Q: What surface does this minibinder have to cover? The target is a peptidase C39 domain-containing protein from Chloroflexota.

Target: MPAPTILHDVSHVQQRHDGDCLAACVAMLLDSLDRHIAYAELVRLLRIRAYGAPASNVRLLSALDFDVTYSVTDLSGLEVLLRQGVCVILFVRTGELPYWAYSTDHALLCVGCDEQCFYVQDPHLNDGPIKVSRGDLELAWLEHDYRYATVKPR

Starting binder: DRRYDRFYRRYDDDFESDEERREYYKYRFERKLAALERYFVLKKNGDIPDEEFRRVIRKIERALLEYGDLLGIDSRDVYRLIDRIYDRVMR

Backbone model:
């Protein structure tokens, strides 16, 4: 066990509708920060439509008392954020993820890592977190240029 | 059960020109080449299990061929690029 396991305690939230993945990720992230916003209010704030929302809509949370990052990084940058206690929203293409049956654009929340895997809360699932190999996660994430978001209290 | 969780970047759905579209495909192709090189380095340093390495490299190769086709790059030229990166890192 060369590297310690990092795993943040995040309660799972399943998305209520197919377009809600970002809202569910934000709900989980805010809950981990003890900053509760009702799921339906998150859907409204993020301007989520039946078919989803642009990933950049995560920035709309800046109108509240949050500092929002919406940027790109790499696996090393993701690890640094996780070691700092930060859960990270990742924007991915699901066809590269072994537990997905089809390919779509999706948001999931990274909550930990170990030497060979990342731990993710995927709003598509009814429970989490799950382990995804570093290679599988990277290839899914690369399809969206390692795009990520973080939300912190201001 | 699956629905398209939509989020978009202009380059995926709403390119203003063929040049913008081609620049996007080129950028993605170059990102895949960078990932390939990174995985060759991991393999050289013994930092990745053999099975994971083979699986990831096959996925990257497939993606390079797909983006290459969109860019008009012959599969033989894609393999030459892969070989050149391999030679630079592994040999």

A: The surface includes a target helix where hydrophobic L139 and L142 lie among acidic D136, E138 and E143, along with neighbouring strands and loops bearing A55, F91 and D105. All structures and outcomes here are computed, with each effect judged from a predicted interface and none measured.

Q: The first round makes R3->F and Y39->L in the binder. Gain, loss or wash?

A: A predicted loss against the starting design, which remains the parent, meaning the best design so far. Position 3 is in a loop and 39 in helix 2. Neither design can be placed reliably on the target, so contacts offer no explanation.

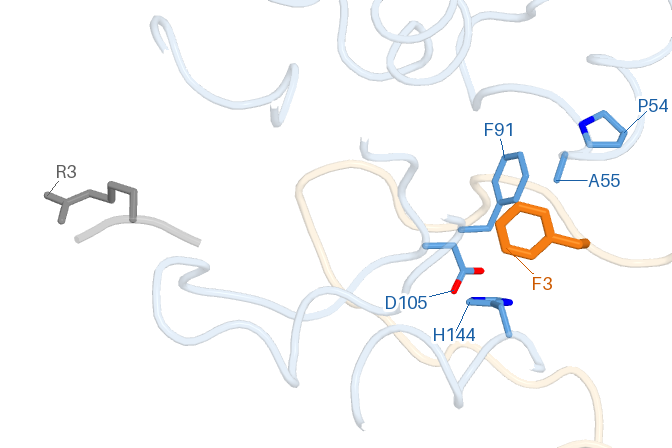
R3->F is shown near target P54, F91 and D105, with the old binder overlaid on the new pose, the old side chain gray, the new one orange and target residues blue. Each close-up shows one of several predicted models, with close polar atoms joined by dashes; the text follows the consensus of the predictions, so the two can differ.

Q: Would E52->R with R62->K loosen the binder's grip?

A: Yes, its predicted grip loosens. Both edits are in helix 3, one reversing a charge and the other preserving one. The binding position is still uncertain, and so is the cause.

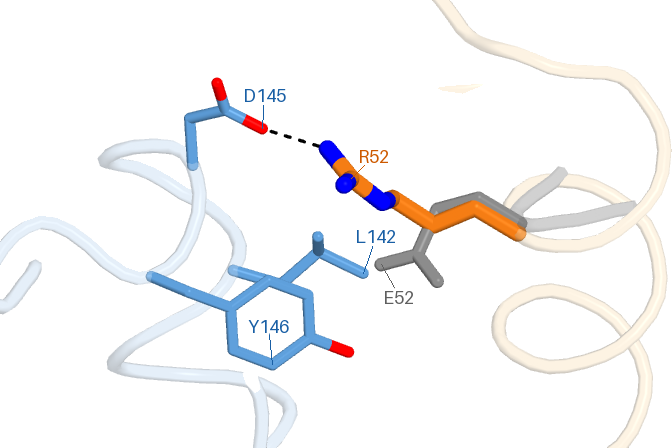
E52->R is shown near target L142, D145 and Y146, with the old binder overlaid on the new pose.

Q: Which binds more tightly, the parent or a variant with R28->A and R55->W?

A: The parent is predicted to. Helices 2 and 3 each give up an arginine, but neither model is trustworthy enough to say what those side chains touch.

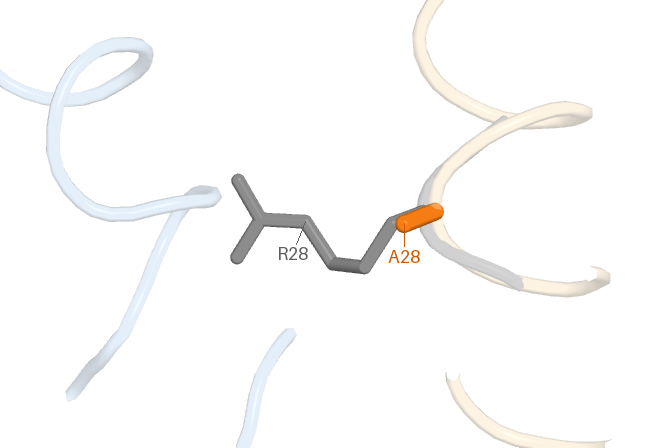
R28->A is shown with the old binder overlaid on the new pose and no target residue near enough to draw.

Q: Where does K32->R with A35->V land relative to the parent?

A: Far above it in the predictions, and both edits are kept. The binder now has a well-defined placement. In helix 2, R32 forms a salt bridge with target E143, lies against L142 and hydrogen-bonds to the L142 backbone. V35 also meets target L142. Arginine can donate hydrogen bonds in several directions, and valine offers more hydrophobic surface than alanine, so either or both may be responsible.

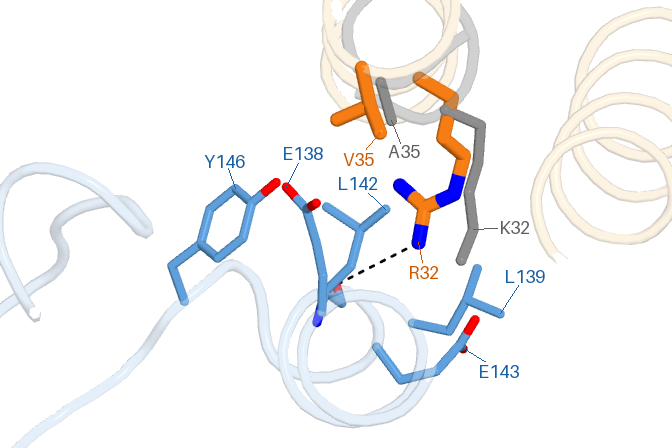
K32->R and A35->V are shown with target E138, L139, L142, E143 and Y146.

Q: A quick check on R32->Y with R55->Y: gain, loss or wash?

A: A large predicted loss. Y32 still touches target L142, but loses the backbone bond and trades the E143 salt bridge for a hydrogen bond. In helix 3, Y55 makes the same trade at target D136. Binder R28 picks up E143, while R31, Y39 and E52 lose contacts. These acidic partners seem to prefer positive side chains, though the two edits cannot be separated.

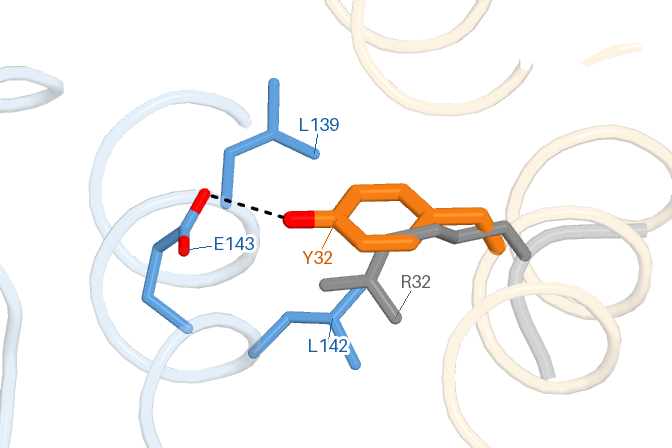
R32->Y is shown with target L139, L142 and E143.

Q: Would the binder lose grip with Y4->V and R6->F?

A: No, its modelled grip is about the same, and the parent stays. In the binder's opening loop, Y4 shares a backbone hydrogen bond with target Y51, which V4 only grazes. R6 bonds to target T104 and touches D105, whereas F6 rests against A55 and F91. New hydrophobic contact may offset the lost polar bonds.

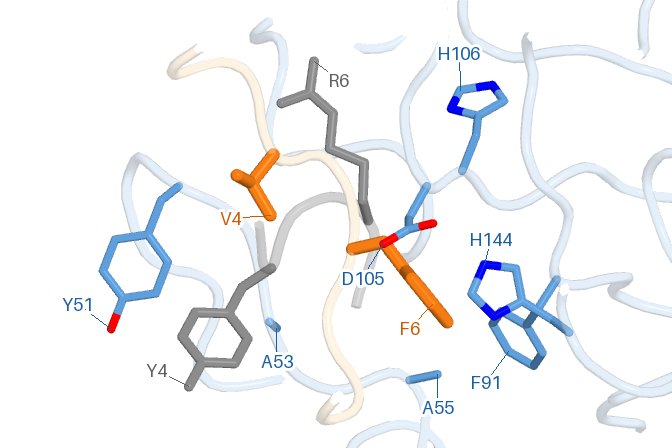
R6->F and Y4->V are shown with target Y51, A55, F91 and D105.

Q: Compare I60->L plus D83->N with the parent. Which holds more tightly?

A: The variant, by prediction, and it becomes the parent. L60 in helix 3 sits against target L139, as isoleucine does, while position 83 in helix 4 has no lasting target contact either way. Binder R31 loses a bond to the target's D145 backbone, and E52 its packing against G135. Leucine might fit better, or removing a negative charge might suit an acidic target, but the contacts do not settle it.

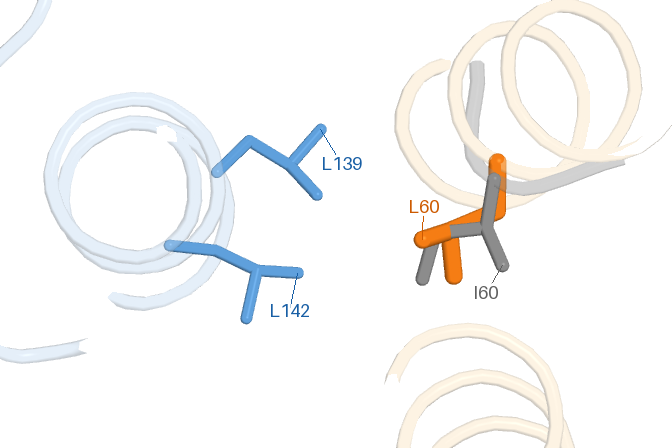
I60->L is shown with target L139 and L142.

Q: Where do R31->Y and D87->N put the design?

A: Below the parent in predicted binding. In helix 2, both arginine and tyrosine at 31 lean on target L142 and Y146, and position 87 in helix 4 makes no consistent contact. Each edit removes a charge, but the contacts leave the decline unexplained.

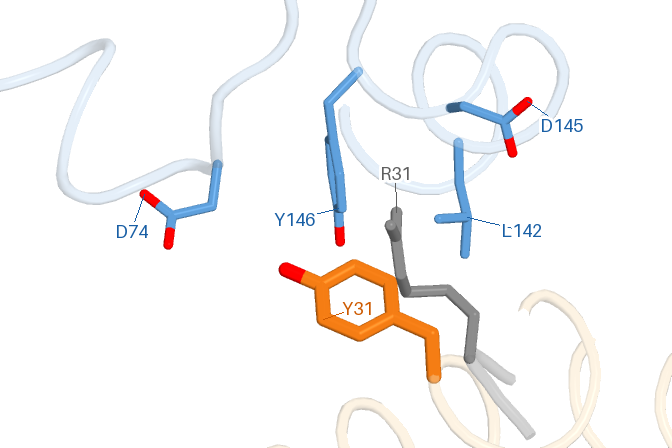
R31->Y is shown with target D74, L142, D145 and Y146.

Q: And R31->Y paired with R28->K: gain, loss or wash?

A: A large computed loss. Like R28, K28 bonds to the target's E143 backbone and forms a salt bridge with D145. Y31 keeps target Y146 but loses L142, and the binder shifts. Both variants carrying Y31 fall behind, which suggests a ring is unwelcome there, although neither tests it alone.

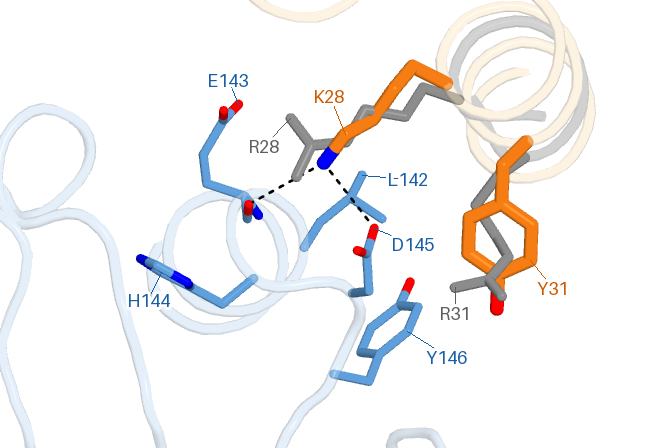
R28->K and R31->Y are shown with target L142, E143, D145 and Y146.

Q: Would R9->F with Y39->N weaken the hold?

A: No, it is expected to stay about level, and neither edit is kept. R9 in helix 1 has no regular partner, while F9 reaches target A55, F91 and H144. Meanwhile, Y39 covers target G135 and E138 and hydrogen-bonds to the latter, which the shorter N39 hardly reaches. A gain at one site may cancel a loss at the other.

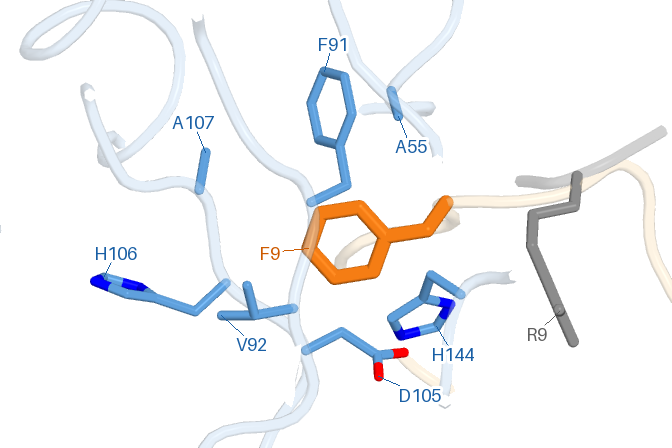
R9->F is shown near target A55, F91 and H144, with the old binder overlaid on the new pose.

Q: Which is the tighter binder, the parent or F7->Y with R28->K?

A: The parent, as modelled. Loop residue F7 nestles among target A55, F91, D105, H106 and H144, while Y7 leaves H144 and adds C21, A53 and P54. K28 retains arginine's partners, but binder Y24 loses its bond to target D145, and R32 its bond to the L142 backbone. Weakening that helix 2 network may be the cost, whichever edit causes it.

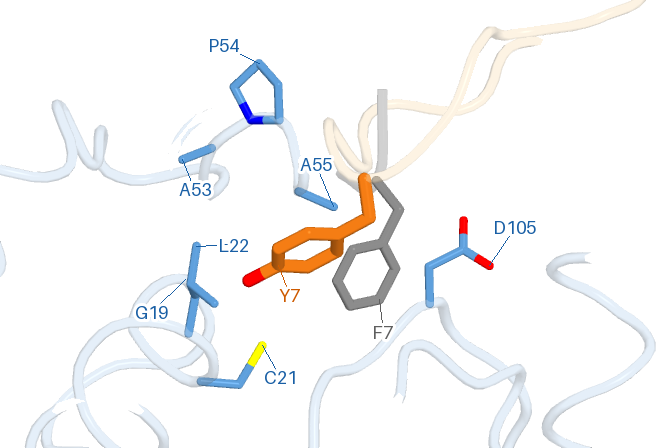
F7->Y is shown with target C21, A53, P54, A55 and D105.

Q: Where does a variant with E52->Y and L60->K land?

A: Far below the parent in the predictions, with no dependable placement left. In the parent's helix 3, E52 bonds to the backbone of target G135, and L60 meets L139. Lysine would put a charge against that hydrophobic residue, and tyrosine might crowd G135, but both explanations are inferences.

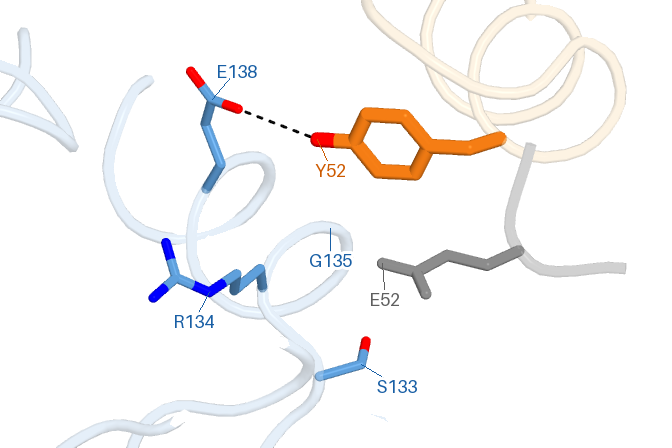
E52->Y is shown with target S133, R134, G135 and E138.

Q: Is D1->A with R28->Y a gain, a loss or a wash?

A: A large predicted loss. At the binder's tip, A1 gives up only a glancing touch on target D18. Y28 rests against target E143, without arginine's backbone bond or its D145 salt bridge. The binder moves, so that Y27 and R31 engage D145 while Y24, R32 and Y39 lose contacts. Removing R28 looks the likelier cause, though it is not isolated.

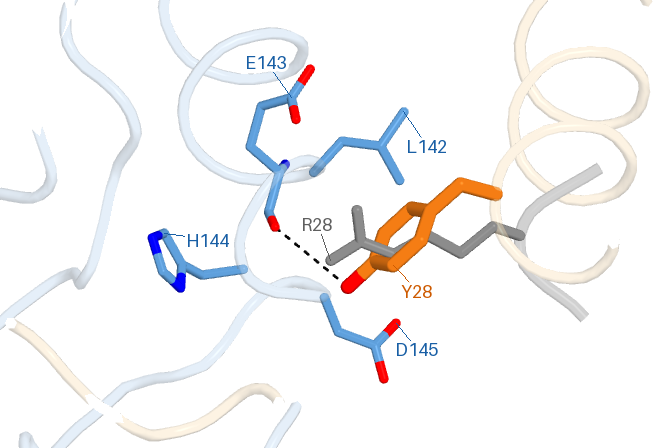
R28->Y is shown with target L142, E143, H144 and D145.

Q: If R3->E and R6->V were made, would the grip slip?

A: No, the computed grip hardly changes, and the parent stands. R3 just brushes target Y51, and E3 has no stable contact. In this parent R6 only skims the target loop from Y51 to P54, while V6 makes a backbone hydrogen bond with A53. Neither arginine appears to have much to lose here.

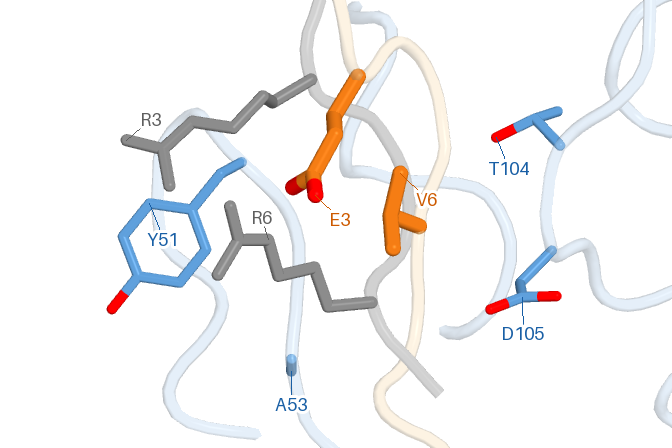
R6->V and R3->E are shown with target Y51, A53, T104 and D105.

Q: Between the parent and F7->D with R31->K, which binds better?

A: Neither, as they look equivalent in the predictions, so the parent is retained. D7 gives up all of phenylalanine's packing, while binder Y8 gains contact with target D105. K31 lies against target L142 and Y146 as arginine does, perhaps because both have long, flexible chains. F7 seems less important than its broad contact suggests.

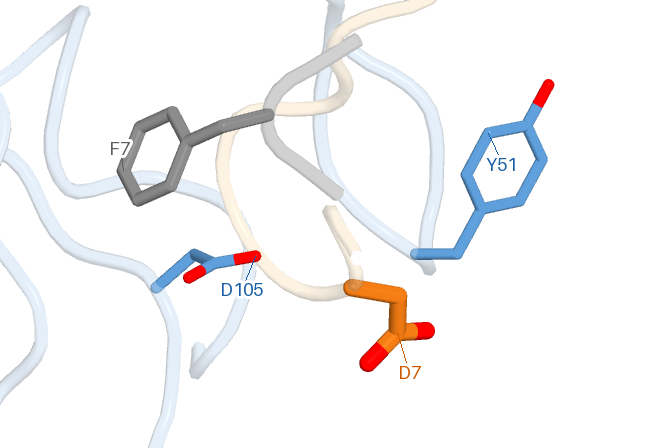
F7->D is shown near target Y51 and D105, with the old binder overlaid on the new pose.

Q: Where does Y8->L with K59->L stand against the parent?

A: Far below it in predicted binding. Y8 in helix 1 sits against target P54, whereas L8 merely grazes D105. In helix 3, L59 keeps lysine's contact with target L139 but cannot form its salt bridge to E96. Aromatic rings pack well against proline, so losing Y8 may matter, but the pairing leaves the cause open.

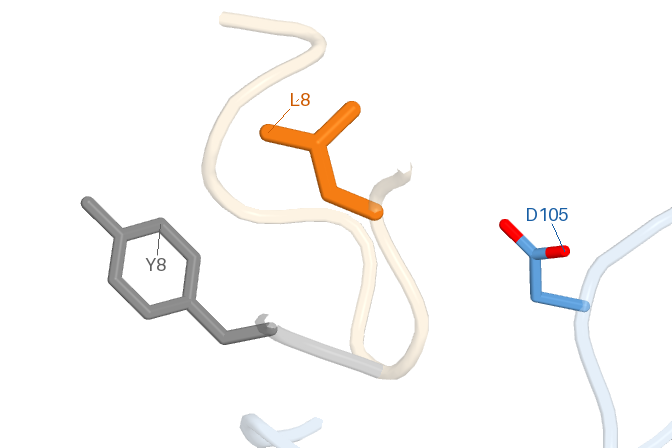
Y8->L is shown near target D105, with the old binder overlaid on the new pose.

Q: What about K59->G with E66->R: gain, loss or wash?

A: A predicted gain, and both helix 3 edits are kept. G59 loses the bridge to target E96 and most contact with L139, which binder V56 also leaves. E66 has no steady partner, but R66 forms a salt bridge with target E143. Binder Y4, R9 and E52 gain contacts with target Y51, E143 and S133, respectively. The charge reversal plausibly outweighs what glycine gives up, and the K59 bridge appears dispensable in this setting.

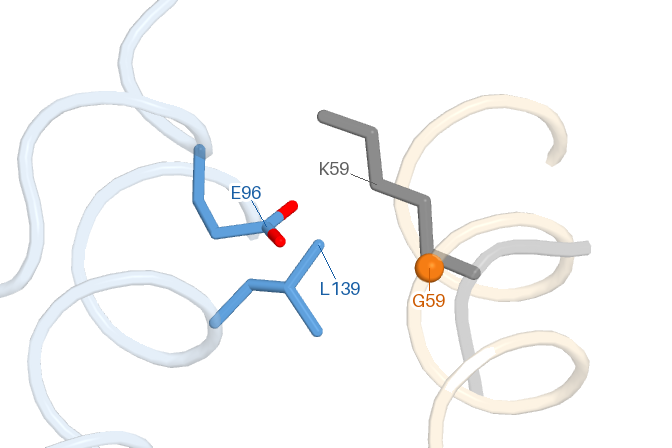
K59->G is shown with target E96 and L139.

Q: Which design is best overall?

A: The one carrying K32->R, A35->V, K59->G, I60->L, E66->R and D83->N. It has a confidently modelled interface and is predicted to bind far better than the start.

Final binder: DRRYDRFYRRYDDDFESDEERREYYKYRFERRLAVLERYFVLKKNGDIPDEEFRRVIRGLERALLRYGDLLGIDSRDVYRLINRIYDRVMR

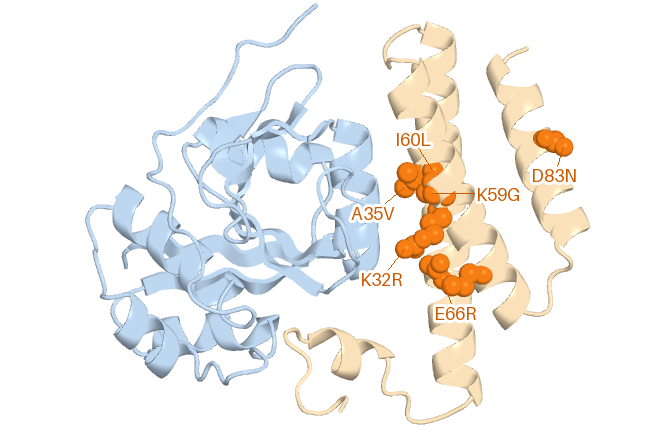
The whole final complex is shown with the target pale blue, the binder pale orange and side chains that differ from the start as orange spheres.

Q: So what does this target want from a binder?

A: The predictions favor hydrophobic contact surrounded by positive charge, mainly from helices 2 and 3. Binder V35 and the long side chain at 31 cover target L142, while L60 meets L139. Around them, binder R32 and R66 pair with target E143, R28 with D145, and R55 with D136. R28 and R32 also hydrogen-bond to the target backbone, as does E52. Binder R38 and R62 add bridges to target E138 and E96, though their worth is not established.

The opening loop is more forgiving, with changes at 3, 4, 6 and 7 tolerated in some pairs, while the ring at 8 looks worth keeping. The predictions disfavor replacing R28, even with lysine, putting tyrosine at 31, 32, 52 or 55, and placing lysine at 60. Because every edit comes with a partner, each of these single-position preferences remains an inference.